Client: Which surface of the target, a SKP1-like protein from Pentapetalae, does this 73-residue minibinder cover?

The target: MSSPTKILLKSSDGEVFEVDEAVALESQTIKHLIEDDCAGSNIPLPNVTSKILAKVIEYSKRHVEASSKTEDKAAEDELKVFDAEFVKVDQGTLFDLILAANYLNIKSLLDLTCQTVADMIKGKTPEEIRKTFNIKNDFTPEEEEEVRRENAWAFE

The starting binder: NKRAEKFLKFAEERLEKLKKNAKNEEDKIRVIILMALIVLVKQIIEDPDASDEDIKDFLDWVADVGIKLKPFQ

Backbone model:
């Protein structure tokens, strides 16, 4: 096996990406599809747009490359810089990356992107969070009290 | 911390239901916020500098966010 096996990934909007198998295997979802031998010639990813899939592939390629350099402190530091820059994206892109990482089951990407959102909300009031993310308040005070009662374990 | 462990078990179970039932942009944001809350709870229970009072105050905040933003709905 002198050359890497290539995997074809098809985005929700129909674009096909050719990637090395090692890059595809960063996704446990894609790994299972490959192992089941039911992927055929393309692996369709109906929940991931081409824009987001391109970014996921960029992330996965860099992390595969870094994995060959374990014990290299400079390479670890460069990967940390890459990750920090990778999540400097608009909020909508960040959310799409989280959902893609979750669907594709890429643990390191999910951890990175969720930590980014966690940092954005930590210490904010619910009202500040609603403003940050444009979330409607659909609850009356009575509905809030009912939900609180149903989740009493959270307030013990 | 048993309260935090209860939260994590319940939240992860609820998260799976929300992922399956997310129908619109607001539902997707609720999924994301619940994921972030889970991250934060895991961090506080592993923080050696967090007092029992700090953890209690934090979990009260988590619950308040969860109720008012409907990640448990």
């Amino acid at each position: 096996m002198s050359s890497p096996t290539k995997i074809l990934l098809k985005s929700s909007d129909g674009e096909v990406f050719e990637v090395d198998e090692a890059v595809a295997l960063e996704s446990q979802t894609i790994k299972h599809l490959i192992e089941d031998d039911c992927a055929g010639s393309n692996i369709p990813l109906p929940n991931v747009t081409s824009k987001i899939l391109a970014k996921v592939i960029e992330y996965s390629k860099r992390h595969v490359e870094a994995s060959s350099k374990t014990e290299d402190k400079a390479a670890e530091d460069e990967l940390k810089v890459f990750d920090a820059e990778f999540v400097k994206v608009d909020q909508g892109t960040l959310f799409d990356l989280i959902l893609a990482a979750n669907y594709l089951n890429i643990k390191s990407l999910l951890d990175l992107t969720c930590q980014t959102v966690a940092d954005m909300i930590k210490g904010k009031t619910p009202e500040e969070i609603r403003k940050t993310f444009n979330i409607k308040n659909d609850f009356t005070p009575e509905e809030e009290e009912e939900v609180r009662r149903e989740n009493a374990w959270a307030f013990e | 911390n048993k309260r935090a462990e209860k939260f994590l078990k319940f939240a992860e179970e609820r998260l799976e239901k929300l992922k399956k039932n997310a129908k619109n942009e607001e539902d997707k944001i609720r999924v994301i916020i619940l994921m972030a809350l889970i991250v934060l709870v895991k961090q506080i229970i592993e923080d050696p500098d967090a007092s029992d009072e700090d953890i209690k105050d934090f979990l009260d905040w988590v619950a308040d966010v969860g109720i008012k933003l409907k990640p448990f709905q």

Consultant: It covers the C-terminal helices and their loops, from about Phe95 to Glu156, where hydrophobic patches lie among charged side chains. Residues numbered up to 73 here are the binder's, and higher ones the target's. All structures and binding effects are computed predictions, with nothing measured in a laboratory.

Client: How do Ile33Asp and Leu69Met fare against the start, our first incumbent?

Consultant: The calculation strongly disfavors them. Ile33 rests on the target's Phe133, and Leu69 on Ile129 and Arg130, but the variant cannot be placed reliably. Burying a charge beside an aromatic ring is a plausible cause, though the two changes are not separated.

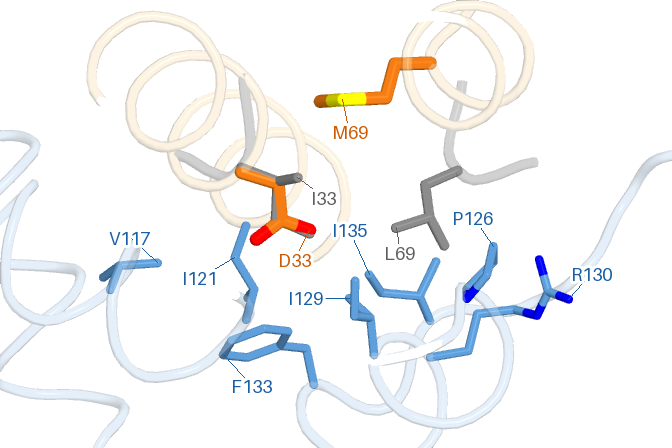
Ile33Asp and Leu69Met, overlaid on the earlier pose near Ile129, Arg130 and Phe133, with old side chains gray, new ones orange and target residues blue. These views use one predicted model apiece and draw its polar contacts as dashes; the text follows the consensus of the predictions, so the two can differ.

Client: What about Lys70Glu with Gln73Leu?

Consultant: That pair is disfavored. Position 70 still touches Phe139 but loses its salt bridge to Asp138, probably the main cost. Gln73 only grazes Phe139 and Val147, and its replacement finds no lasting contact.

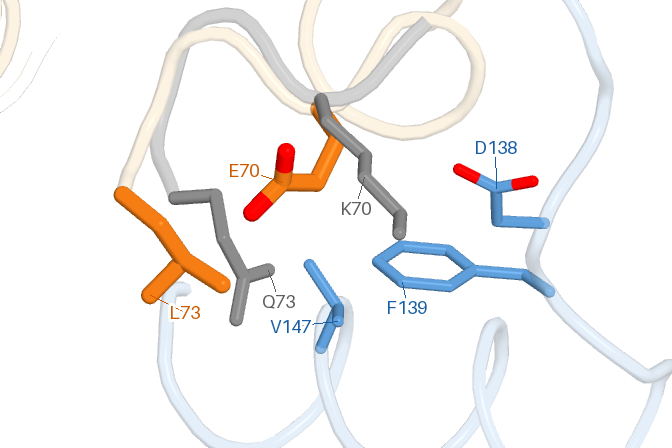
Lys70Glu and Gln73Leu near Asp138, Phe139 and Val147.

Client: And Lys6Arg with Ile67Val?

Consultant: These are favored and become the incumbent. Arg6 preserves the salt bridge to Glu156, while the smaller Val67, in helix 3, still meets Val147, Arg148 and Phe155. With the same partners throughout, the contacts leave the gain unexplained.

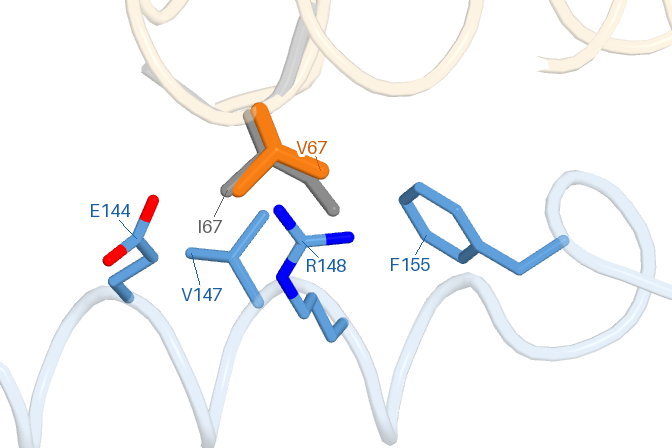
Ile67Val with Val147, Arg148 and Phe155.

Client: Next, Phe7Leu and Lys28Glu?

Consultant: The calculation favors them, so both carry forward. In helix 1, Leu7 keeps Trp153 and adds Ala154, suggesting that a branched aliphatic chain fits well here. Position 28, in helix 2, lies against Leu99 with either charge. Either change could deserve the credit.

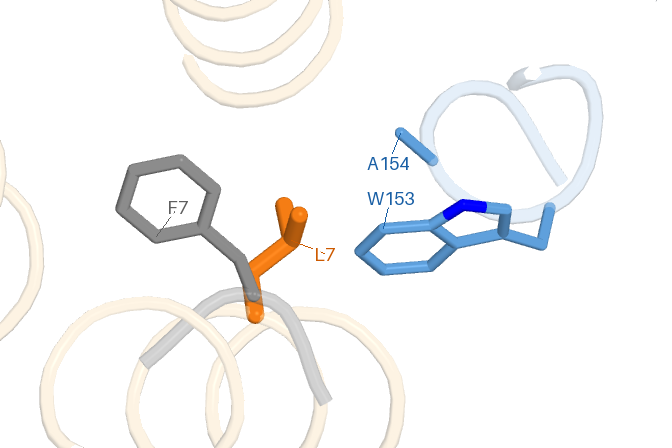
Phe7Leu beside Trp153 and Ala154.

Client: What happens with Trp61Val and Val67Thr?

Consultant: They are heavily disfavored. Trp61 covers Ile121 and Lys122 and hydrogen-bonds to the Lys124 backbone, whereas valine reaches only Pro126. The more polar Thr67 keeps Val147 and Asn151 but loses Arg148 and Phe155. Both losses of packing may matter.

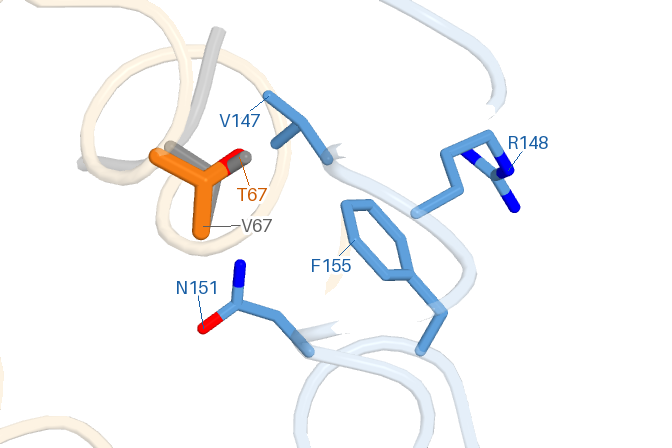
Val67Thr among Val147, Arg148, Asn151 and Phe155.

Client: How about Leu40Ile and Lys68Val?

Consultant: This round is strongly disfavored. Ile40 holds Ala118 but lets go of Lys122. Val68 keeps Pro126 and packs against Ile129 and Arg130, but the backbone hydrogen bond to Arg130 disappears. Both newcomers branch close to the backbone, which may suit these helices poorly.

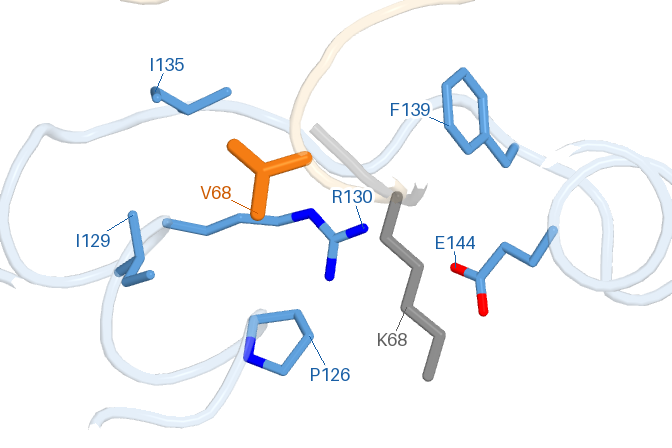
Lys68Val near Pro126, Ile129 and Arg130.

Client: Suppose we take Asp64Ser with Lys68Glu?

Consultant: The calculation disfavors that by a wide margin. Ser64 touches Phe155 but gives up the salt bridge to Arg148. Glu68 makes its own bridge to that arginine and retains Pro126 and Arg130, so relocating the acid apparently fails to compensate.

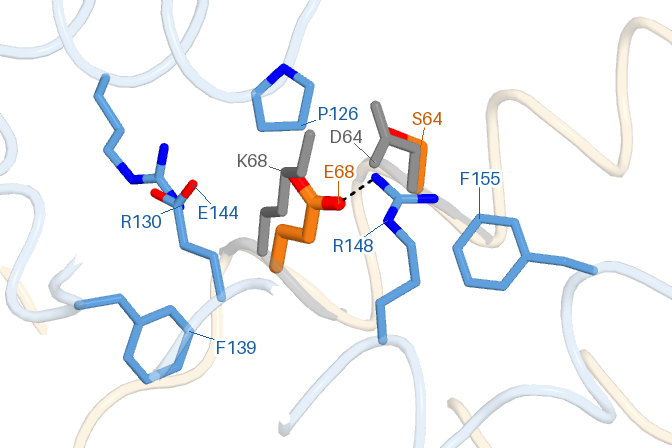
Asp64Ser and Lys68Glu around Pro126, Arg130, Arg148 and Phe155.

Client: What does Trp61Asp do alone?

Consultant: It is sharply disfavored. Aspartate loses the packing on Ile121 and Lys122 and the hydrogen bond to Lys124, with no steady contact in return. This single change points to the large indole ring as an anchor.

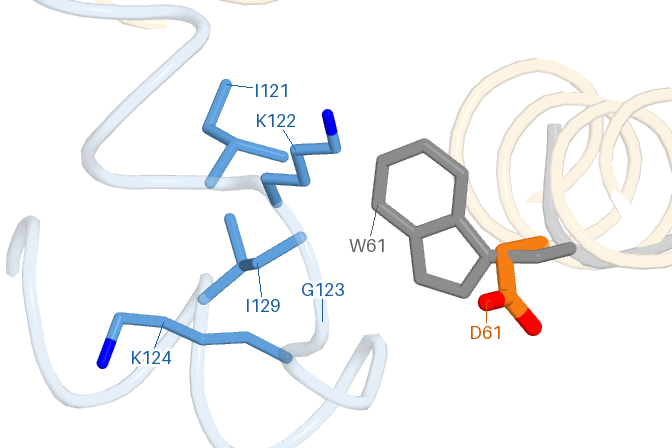
Trp61Asp facing Ile121, Lys122 and Lys124.

Client: And Arg3Glu with Phe72Glu?

Consultant: Together they are strongly disfavored. Arg3 hydrogen-bonds to the Ala154 backbone and lies along Phe155 and Glu156; glutamate keeps none of this. Phe72 merely brushes Ala154, while Glu72 sits against Asp138. Both acids may be repelled by the target's own.

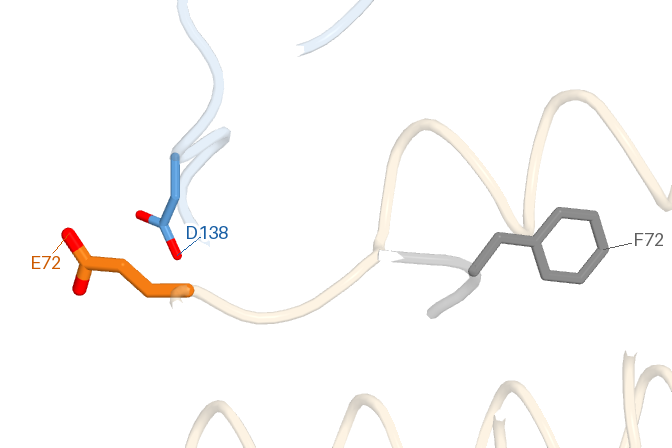
Phe72Glu near Asp138, with the old binder overlaid on the new pose.

Client: Where do Leu7Met and Phe10Tyr land?

Consultant: They are neither favored nor disfavored, and the incumbent stays. Met7 trades Trp153 and Ala154 for Phe155. Tyr10 keeps Trp153, adds Ala154 and Phe155, and hydrogen-bonds to Asn151. Gains and losses may cancel.

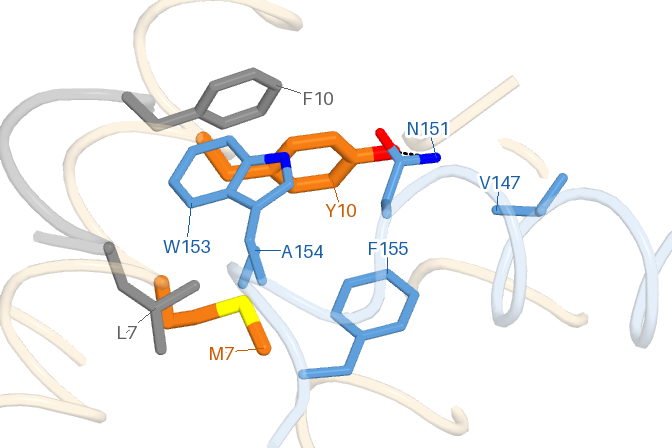
Leu7Met and Phe10Tyr beside Asn151, Trp153, Ala154 and Phe155.

Client: What of Lys68Arg and Phe72Leu?

Consultant: The calculation heavily disfavors them. Arg68 retains Pro126 and Arg130 and gains a salt bridge to Glu144, but approaches the positive Arg148, possibly offsetting that gain. Leu72 loses even the light touch on Ala154.

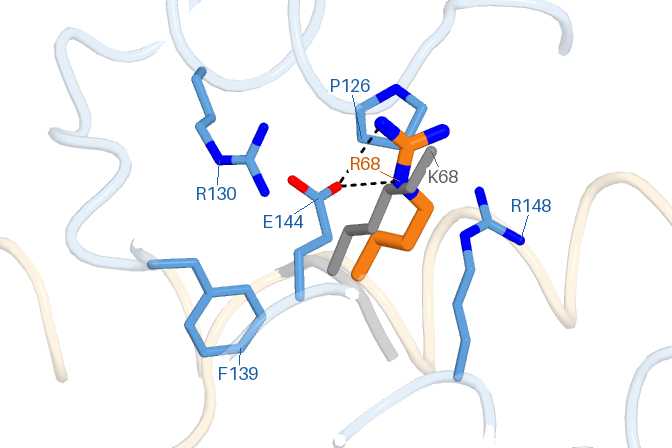
Lys68Arg among Pro126, Arg130, Glu144 and Arg148.

Client: How does Gln73Leu do by itself?

Consultant: It is favored and joins the incumbent. Leucine settles on Val147, a hydrophobic partner that glutamine only grazes, and neighboring Phe72 now packs on Ala154. That casts more suspicion on Lys70Glu in the earlier pairing, although the background differs.

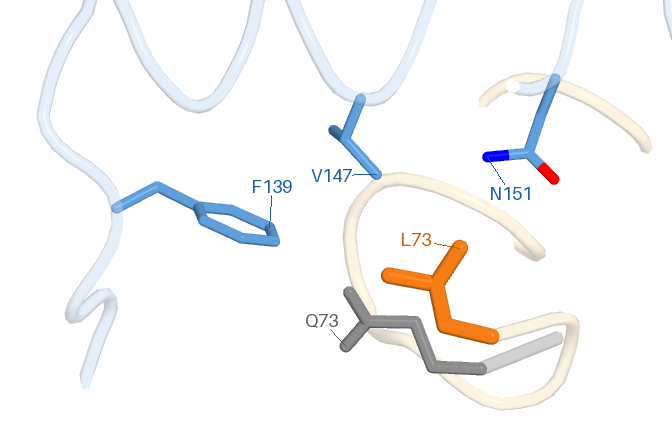
Gln73Leu near Phe139, Val147 and Asn151.

Client: Then Leu40Trp with Lys70Val?

Consultant: Those are strongly disfavored. Trp40 keeps Ala118 and Lys122, but the binder's Ala36 and Val39 come off Ala118, as though the bulky ring props helix 2 away. Val70 also forfeits Phe139 and the Asp138 salt bridge.

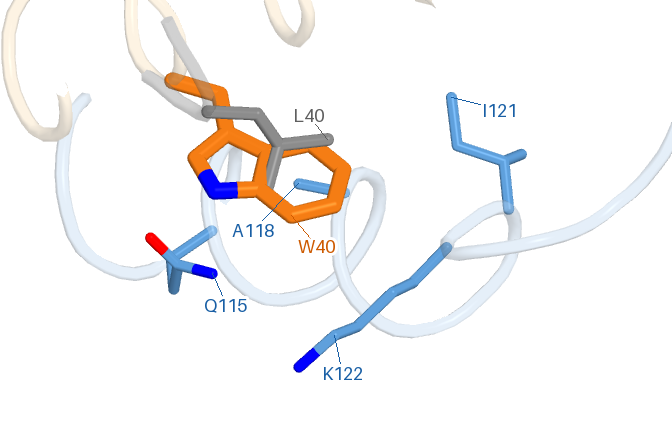
Leu40Trp beside Ala118, Ile121 and Lys122.

Client: What about Leu7Phe and Glu25Arg?

Consultant: The calculation disfavors this combination. Phe7 keeps Trp153 but drops Ala154. Unlike the unengaged glutamate, Arg25 pairs with Asp96, touches Phe95 and hydrogen-bonds to the Gly92 backbone. Those additions do not explain a decline, so reverting position 7 may be responsible.

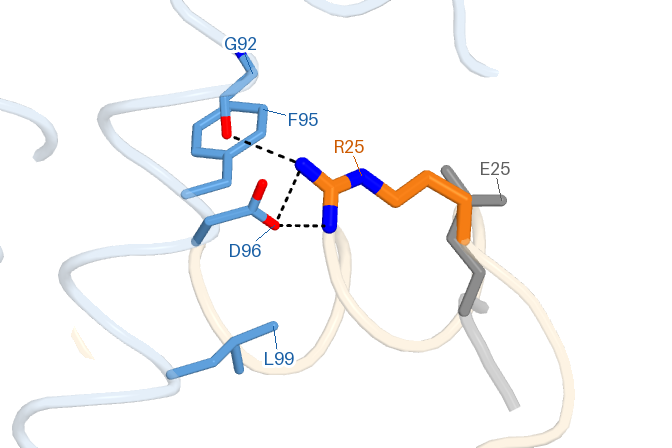
Glu25Arg with Gly92, Phe95 and Asp96.

Client: And Leu7Glu with Trp61Asn?

Consultant: They are disfavored by a large margin. Glu7 leaves Trp153 and Ala154. Asn61 preserves the hydrogen bond to Lys124 but not the packing on Ile121 and Lys122, hinting that the bond alone cannot replace the ring.

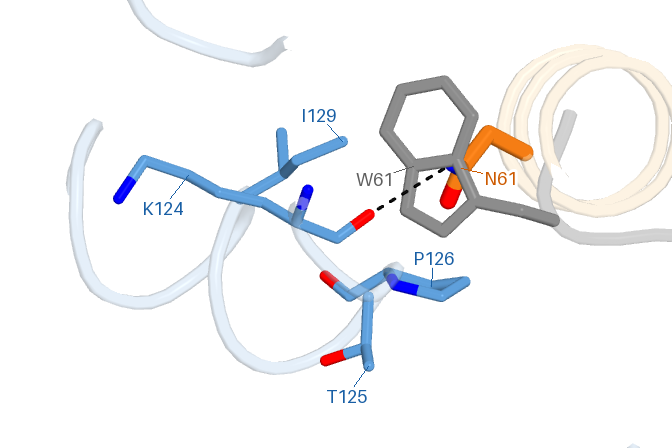
Trp61Asn near Lys124 and Pro126, with the old binder overlaid on the new pose.

Client: How do Arg3Lys and Met35Leu compare?

Consultant: Both look conservative, yet the pair is strongly disfavored. Lys3 hydrogen-bonds to the backbones of Ala154 and Glu156 but loses Phe155. Leu35 keeps Cys114 and loses Leu110. Reach and shape seem to matter beyond charge or hydrophobicity.

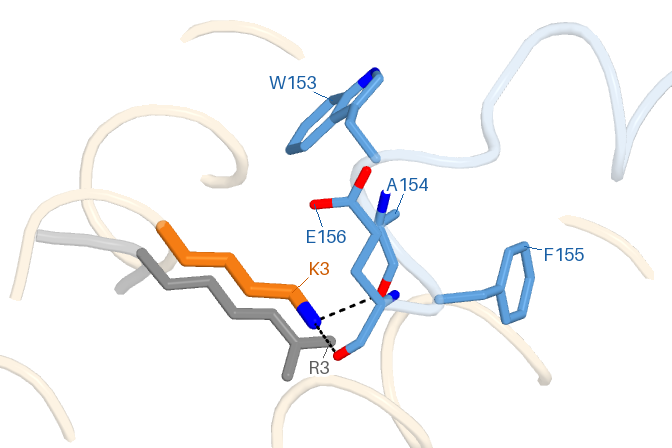
Arg3Lys beside Ala154, Phe155 and Glu156.

Client: What about Leu7Val with Lys68Gln?

Consultant: That round is disfavored. The shorter Val7 loses Ala154 and scarcely reaches Trp153. Gln68 keeps Pro126 and the backbone bond to Arg130, but loses the incumbent lysine's contact with Glu144. Either could contribute.

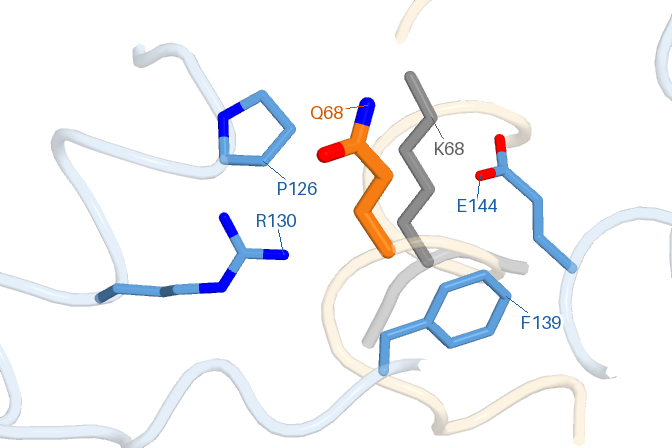
Lys68Gln near Pro126, Arg130 and Glu144.

Client: Which design comes out best overall?

Consultant: The one carrying Lys6Arg, Phe7Leu, Lys28Glu, Ile67Val and Gln73Leu. The calculation strongly favors it over the start and places it confidently on the target.

Its sequence: NKRAERLLKFAEERLEKLKKNAKNEEDEIRVIILMALIVLVKQIIEDPDASDEDIKDFLDWVADVGVKLKPFL

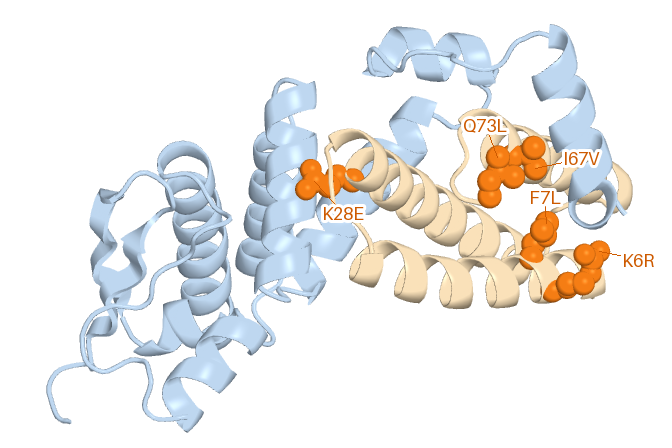
The whole final complex, with the target pale blue, the binder pale orange and side chains that differ from the start as orange spheres.

Client: So what does this target want from a binder?

Consultant: The predictions favor a hydrophobic face on helix 2, with Ile29, Ile32, Met35, Ala36, Val39 and Leu40 spanning the target from Phe95 to Lys122. On helix 3, they favor the large aromatic Trp61 over Ile121, a compact Val67 against Val147, and Leu69 on Ile129. Leu7 and an aromatic ring at position 10 suit Trp153, and Leu73 adds packing at the tail.

Around this core, they favor Arg3 by the target's C-terminus, Asp64 opposite Arg148, Lys68 near Glu144 and Lys70 opposite Asp138. They argue against shrinking Trp61, putting acids on hydrophobic patches or beside Asp138, and reshaping Leu40. Only Trp61Asp and Gln73Leu are tested singly, so the other preferences are less certain.